Changing a minibinder against a Panacea domain protein

The target is an antitoxin SocA-like Panacea domain-containing protein from Methanomicrobiales: MPESGLSFEEEEAIRSKFIAILLSGADRPIKNKINFQKELFLFAKSFPKFFALFEFIPHYYGPYSQSAADSIENHDDYFVSDTKGIYLTAEGKNIAEESLLNEFSTENREKIIISMNIVRSLYDSLTSDELMFLVYKTYDYTEKSDKIDSLLEKKEYLAGRLLKKGVITEKRYRELIED

The starting design is a helical minibinder of 77 residues: MDDEDDRRRRARLALDDLMDEADVQFLYRQTLGVDSRSDIRKVFRRLFSRAEKSGIDVKFLRKGLKIFLDWFDEKRR

Here is the predicted structure of the unmutated complex.
Amino acid sequence: MPESGLSFEEEEAIRSKFIAILLSGADRPIKNKINFQKELFLFAKSFPKFFALFEFIPHYYGPYSQSAADSIENHDDYFVSDTKGIYLTAEGKNIAEESLLNEFSTENREKIIISMNIVRSLYDSLTSDELMFLVYKTYDYTEKSDKIDSLLEKKEYLAGRLLKKGVITEKRYRELIED
Amino acid sequence: MDDEDDRRRRARLALDDLMDEADVQFLYRQTLGVDSRSDIRKVFRRLFSRAEKSGIDVKFLRKGLKIFLDWFDEKRR
């Protein structure tokens, strides 16, 4: 009997736990669906095997995972998506805590908690434009669009805001404003 | 024996197995443009300030700073 493949249900359980972990990184919601997708993308980039489960594609507003969107929509026991943004129910908080305690070695738990905290701390306060600009310039994971052209025309302003907010270094600022 | 039961437990996934090839410093090099220990300290100083306002657990950020400085030193060898 092969143990090689994960069922859809097993993969979905993993996706929903990973999302719950990200959302548990702060008491505040992630602002909106655009920001959620970018913060998840940035969080998952450090963890290639988790990243693969989301199947990110280039989209109008940067990298997009339909499976992540579906996970939010299909697990209203864990997730809320409303005018406040995207955040956890009490059960979602319990799943995140239980997963962190029981499904990771001590060393790997520390890595994922630290990454989770960094992503939420750096990016929660960014506007969608700031976050889309940063992700586009770093990863080029966006469909060509009037939106991206608009962001690029404002590159000095957006990079300046990122620098002022402490999200990037001065070196990165100079890189982001170059053609 | 227990060999088959052990395989089933391993196949029933700890999320731990999905942590293979983790590279947390990737965010710093690609997105933030961090080149030095001073850069790491500057980023974390701002994270600490935000954590106090946002209720994020400062203990994890302190541990994160130490871990990232250690990894940065290892990559420079």

The site is largely helical. Binder helix 2 lies against target Phe47, Phe50 and Phe104, helix 3 reaches toward Tyr139 and Thr169, and helices 4 and 5 cover the stretch from Glu110 to Leu122. All structures and outcomes here come from computation, with nothing measured in the laboratory.

Each variant is made from the incumbent, the best design so far, and compared with it. Changed residues are the binder's, and the residues they touch are the target's.

What happens when Val43, in helix 4 with no steady target contact, becomes Ile?

Prediction: The variant is more likely to bind, by the model, and becomes the incumbent. Ile43 just reaches target Leu122 and Gly166, so its extra carbon probably helps fill a hydrophobic gap.

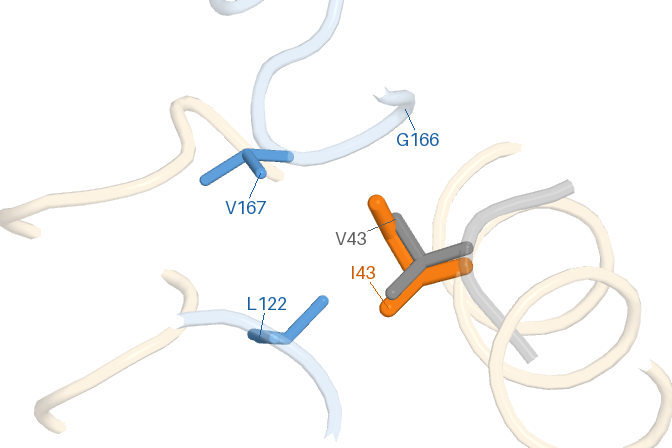
Val43 to Ile near target Leu122, Gly166 and Val167, with the old side chain gray, the new one orange and the target's residues blue. These views use one predicted model apiece and draw its polar contacts as dashes; the text goes by what most predictions agree on, which may be fewer bonds.

How do Ala11 to His and Phe26 to Trp fare together? Ala11 in helix 1 grazes target Glu103, while Phe26 in helix 3 rests on Lys45 and Tyr139.

Prediction: The modelled interaction is about as strong as before, and the incumbent stays. His11 makes no steady contact, and the larger ring of Trp26 finds only the same partners.

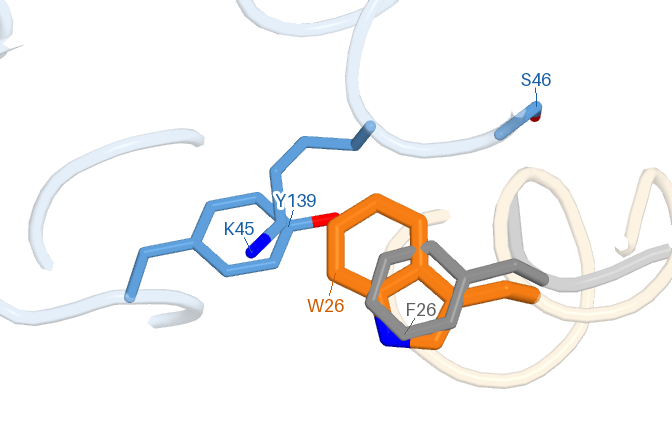
Phe26 to Trp beside target Lys45, Ser46 and Tyr139.

What about Tyr28 to Phe with Leu32 to Trp, both in helix 3? Tyr28 touches target Ile118; Leu32 touches Val167 and makes backbone hydrogen bonds with Thr169.

Prediction: The pair is computed to be favorable and is carried forward. Phe28 has no steady contact, but Trp32 keeps the Thr169 bonds, lies against Ile118 and Leu122, and hydrogen-bonds to Tyr123. An indole offers both a broad nonpolar face and a donor, which may explain the gain, though neither change is tried alone.

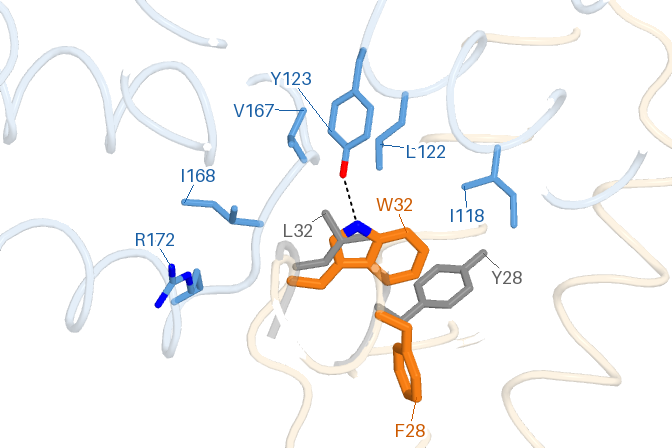
Leu32 to Trp and Tyr28 to Phe, with target Ile118, Leu122, Tyr123 and Val167.

Does it matter if Asp16 goes to Met and Arg46 to Lys? Asp16 in helix 2 hydrogen-bonds to target Glu103, Ser105 and Asn108. Arg46 in helix 4 touches Gly166 and bonds to the Lys164 backbone.

Prediction: Binding is about as likely, by the model, so neither is kept. Met16 only brushes Asn108, and Lys46 retains just Gly166. New contacts elsewhere, including a salt bridge from binder Asp17 to target Lys49, may offset the lost bonds.

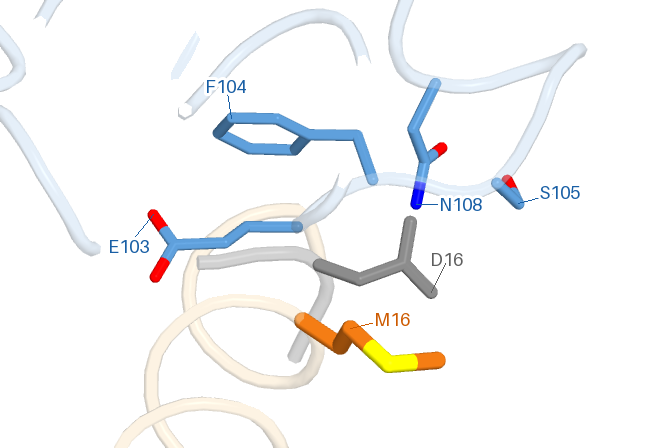
Asp16 to Met near target Glu103, Phe104, Ser105 and Asn108.

What follows from Phe26 to Asp and Phe60 to Ser? The first ring lies on target Lys45 and Tyr139, the second, in helix 5, on Ile113 and Ile114.

Prediction: The pair is computed to be neutral, and the incumbent stands. Asp26 has no steady partner, while Ser60 hydrogen-bonds to Asn117. Neither ring appears essential.

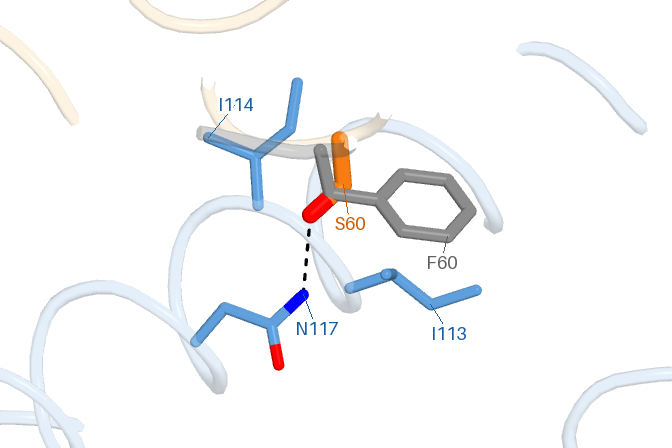
Phe60 to Ser near target Ile113, Ile114 and Asn117.

How does Gln30 to Met fare, where helix 3 leans on target Tyr139?

Prediction: The modelled interaction gets weaker, and the change is dropped. Met30 merely skims Thr138, Tyr139 and Arg172. A polar amide may suit this partly polar edge better than a thioether.

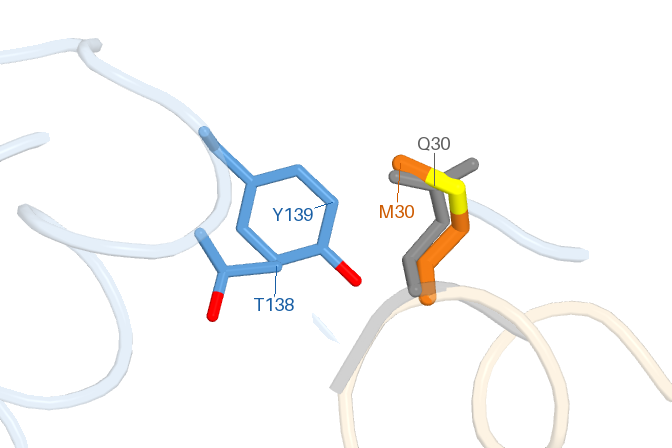
Gln30 to Met beside target Thr138 and Tyr139.

What comes of Met19 to Leu with Leu27 to Met? Met19 in helix 2 sits among target Phe47, Phe50, Phe104, Asn108 and Ile112, and Leu27 in helix 3 meets Leu42.

Prediction: This variant is far less likely to bind, by the model, and is discarded. Leu19 keeps the same neighbors, Met27 trades Leu42 for Lys45, and binder Ser54 loses its hydrogen bond to target Arg28. Branched leucine may fit the aromatic cluster poorly, or the Leu42 contact may be missed; the two cannot be separated.

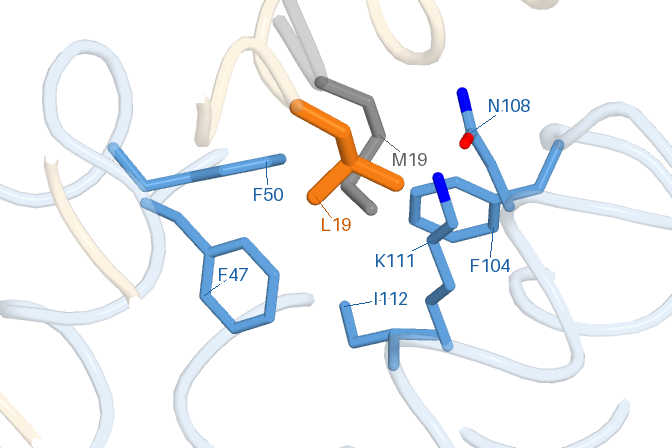
Met19 to Leu among target Phe47, Phe50, Phe104 and Ile112.

And Leu18 to Gln with Thr31 to Phe? Leu18 in helix 2 touches target Ile14, Lys49 and Phe50, while Thr31 in helix 3 has a backbone hydrogen bond to Arg172.

Prediction: The combination is computed to be unfavorable and is set aside. Phe31 keeps that bond and adds Leu42, Leu134, Thr138 and Tyr139; Gln18 loses Lys49. Placing an amide against Ile14 and Phe50 may be costly, or the new ring may crowd its neighbors.

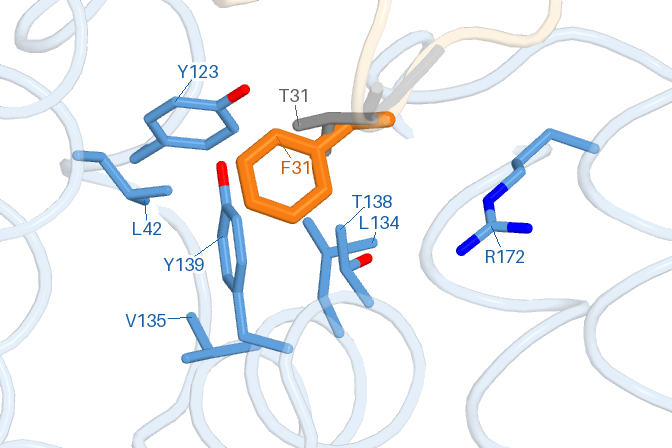
Thr31 to Phe among target Leu42, Leu134, Thr138 and Tyr139.

What does Asp35 to Ile do, in the loop that touches target Lys171?

Prediction: The modelled interaction gets much weaker, so Asp35 stays. Ile35 lies against Leu122 instead, and the bond from binder Ser54 to target Arg28 disappears. An acid near the lysine probably helps position the binder.

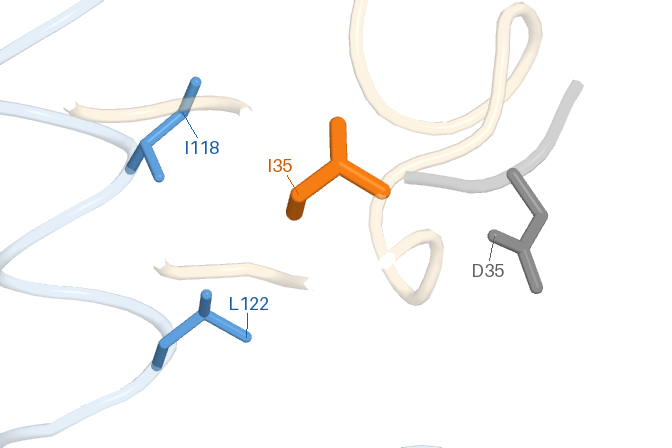
Asp35 to Ile near target Ile118 and Leu122, with the old binder laid onto the new pose.

What is the effect of Arg8 to Lys with Ala51 to Val? Arg8 in helix 1 has no steady contact, and Ala51 in helix 4 grazes target Ser121.

Prediction: They are computed to be strongly unfavorable, and the incumbent remains. Neither new residue holds a target contact, and binder Ser54 again parts from target Arg28. The local contacts do not explain so large a drop.

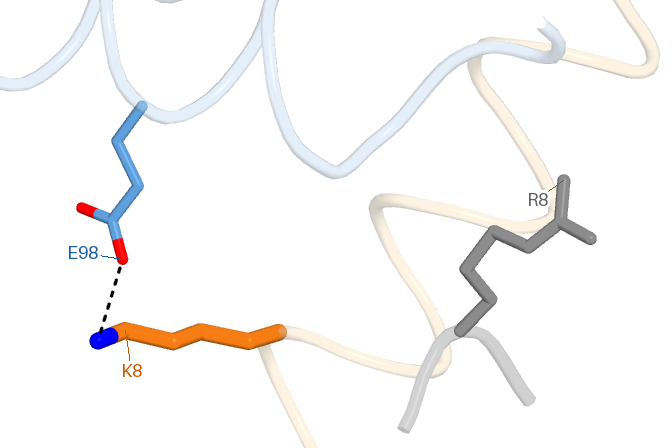
Arg8 to Lys near target Glu98, with the old binder laid onto the new pose.

How about Leu47 to Ala, where helix 4 presses on target Ser121 and Leu122?

Prediction: The modelled interaction gets stronger, making this the incumbent. Ala47 still touches Leu122 but no longer Ser121. The smaller side chain may let the helix settle closer.

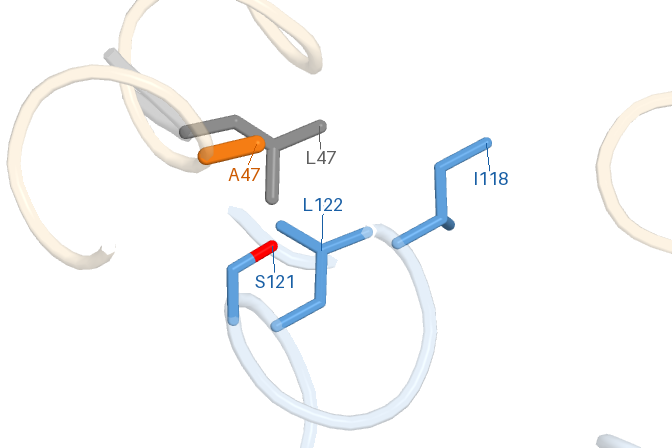
Leu47 to Ala facing target Ile118, Ser121 and Leu122.

What if Asp23 becomes Leu and Lys63 becomes Ala? Loop residue Asp23 shares a backbone hydrogen bond with target Ser46, and Lys63 in helix 5 forms a salt bridge with Glu110.

Prediction: Binding becomes much less likely, by the model, and both are rejected. Leu23 only brushes Ser46, as Ala63 does Glu110 and Ile114. Losing either polar link, or both, could be responsible.

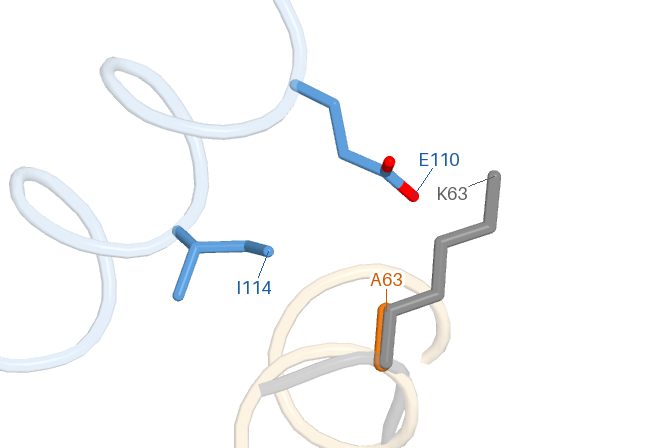
Lys63 to Ala near target Glu110 and Ile114.

Does Ala11 to Gly make a difference, at a helix 1 position now without steady contact?

Prediction: The change is computed to be neutral and is not kept. Gly11 is likewise free of the target, so the interface probably depends little on this position.

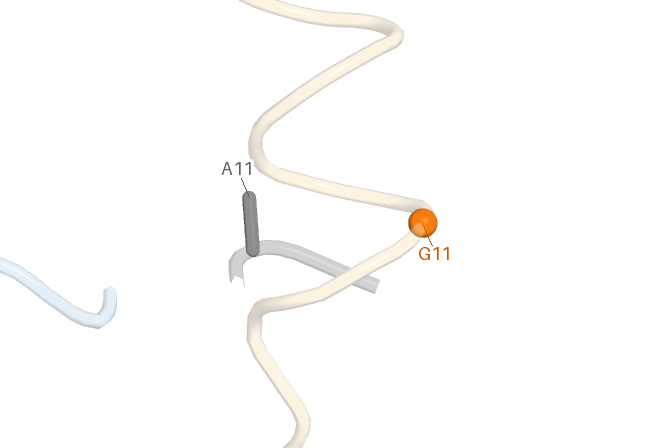
Ala11 to Gly, with the old binder laid onto the new pose and no target residue close enough to draw.

And Leu13 to Val, where helix 1 lightly touches target Glu103?

Prediction: The modelled interaction holds level, leaving the incumbent in place. Val13 loses that touch, which apparently contributes little.

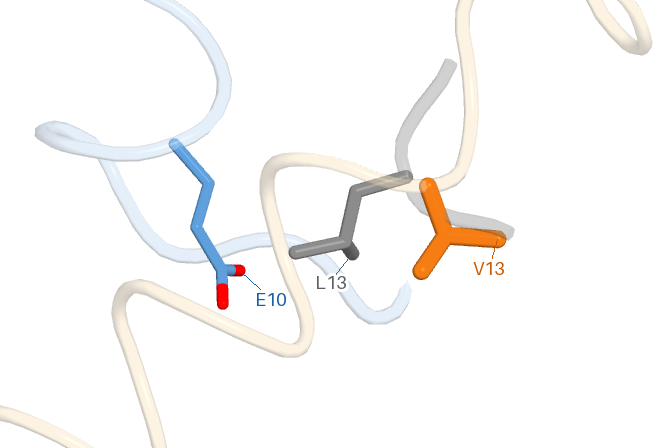
Leu13 to Val near target Glu10.

How do Asp35 to Glu and Arg46 to Val fare? The old residues touch target Lys171 and Gly166, respectively.

Prediction: This design is more likely to bind, by the model, and takes over as incumbent. Glu35 keeps both the negative charge and Lys171, while Val46 adds Leu122 to Gly166. Binder Gln30 also regains target Tyr139. Extra nonpolar cover on Leu122 is a plausible reason, but the longer acid may contribute too.

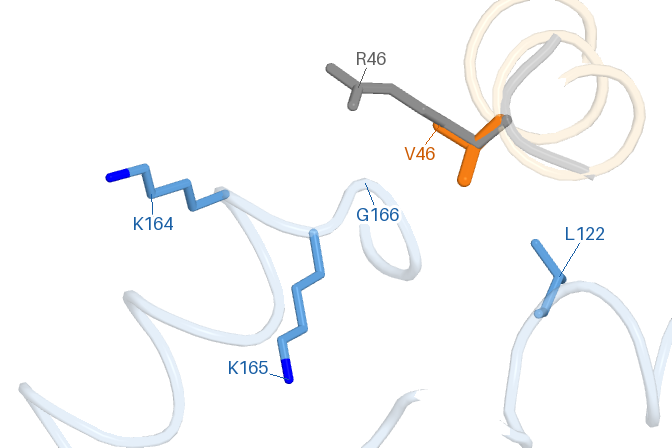
Arg46 to Val near target Leu122, Lys164, Lys165 and Gly166.

What results from Asp16 to Asn with Leu61 to Val? Asp16 bonds to target Glu103, Ser105 and Asn108, and Leu61 in helix 5 rests on Asn117 and Ile118.

Prediction: The modelled interaction gets weaker, and neither is retained. Asn16 preserves the hydrogen bonds, whereas Val61 loses Ile118 and scarcely reaches Asn117. Since position 16 tolerates Met in an earlier pair, the shortened residue 61 is the likelier cause.

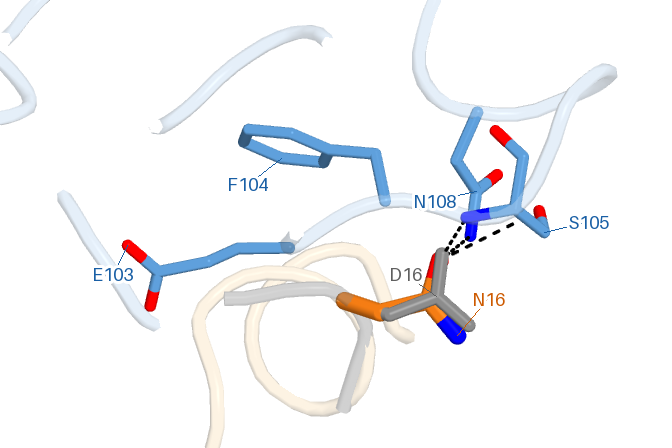
Asp16 to Asn beside target Glu103, Phe104, Ser105 and Asn108.

What about Val24 to Ile with Trp32 to His? Loop residue Val24 touches target Lys111; Trp32 covers Ile118 and Leu122 and bonds to Tyr123 and Thr169.

Prediction: The computed outcome is about the same, so the incumbent stays. Ile24 adds Phe47. His32 gives up Ile118 and Leu122 but keeps its hydrogen bonds and adds one to the Val167 backbone, while binder Phe28 picks up Ile118. These gains may balance the smaller ring.

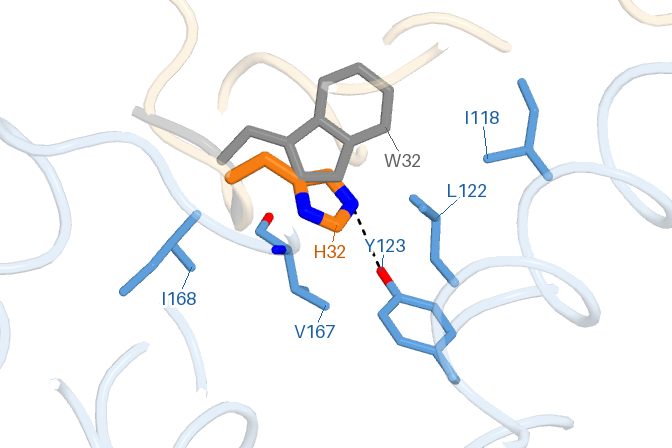
Trp32 to His among target Ile118, Leu122, Tyr123 and Val167.

What happens with Ser49 to Arg and Phe60 to Ser? Ser49 in helix 4 has no steady contact, and Phe60 lies on target Glu110, Ile113 and Ile114.

Prediction: The variant is about as likely to bind, by the model, and is not adopted. Arg49 finds no partner, and Ser60 again bonds to Asn117, perhaps compensating for the lost packing.

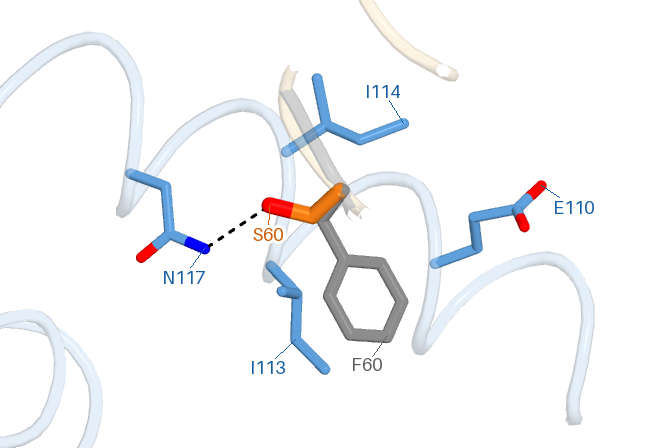
Phe60 to Ser near target Glu110, Ile113, Ile114 and Asn117.

The best design carries Tyr28 to Phe, Leu32 to Trp, Asp35 to Glu, Val43 to Ile, Arg46 to Val and Leu47 to Ala. It has a confidently modelled interface and is predicted to be far more likely to bind than the start: MDDEDDRRRRARLALDDLMDEADVQFLFRQTWGVESRSDIRKIFRVAFSRAEKSGIDVKFLRKGLKIFLDWFDEKRR

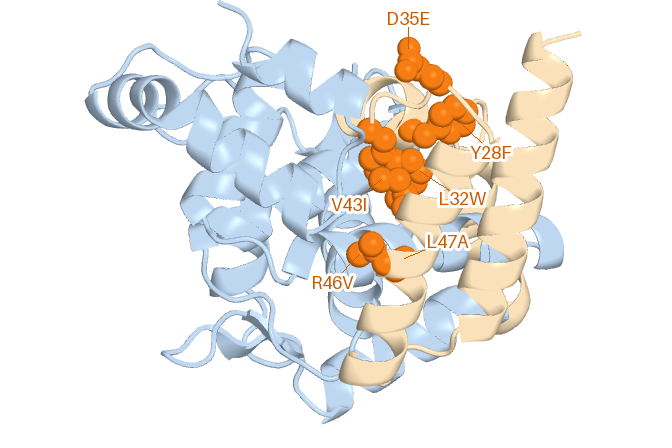
The final complex, with the target pale blue, the binder pale orange and side chains that differ from the start as orange spheres.

For this target, the predictions favor closely fitted nonpolar cover around its Leu122: binder Ile43, a small Ala47 and, from paired changes, Val46 and Trp32. Position 32 also suits a ring that can hydrogen-bond to target Tyr123. They favor an acid at binder position 35 near target Lys171, and Gln over Met at 30.

Less certainly, because the evidence comes from pairs, they favor keeping binder Leu18 and Met19 at the target's phenylalanine cluster, Leu27 on Leu42, Leu61 on Ile118, Asp23 at Ser46 and Lys63 opposite Glu110. Binder positions 11, 13, 26, 49 and 60 appear tolerant. The predictions argue against replacing the binder's polar links with hydrophobic side chains at 30 or 35, and against assuming that more bulk means a better fit.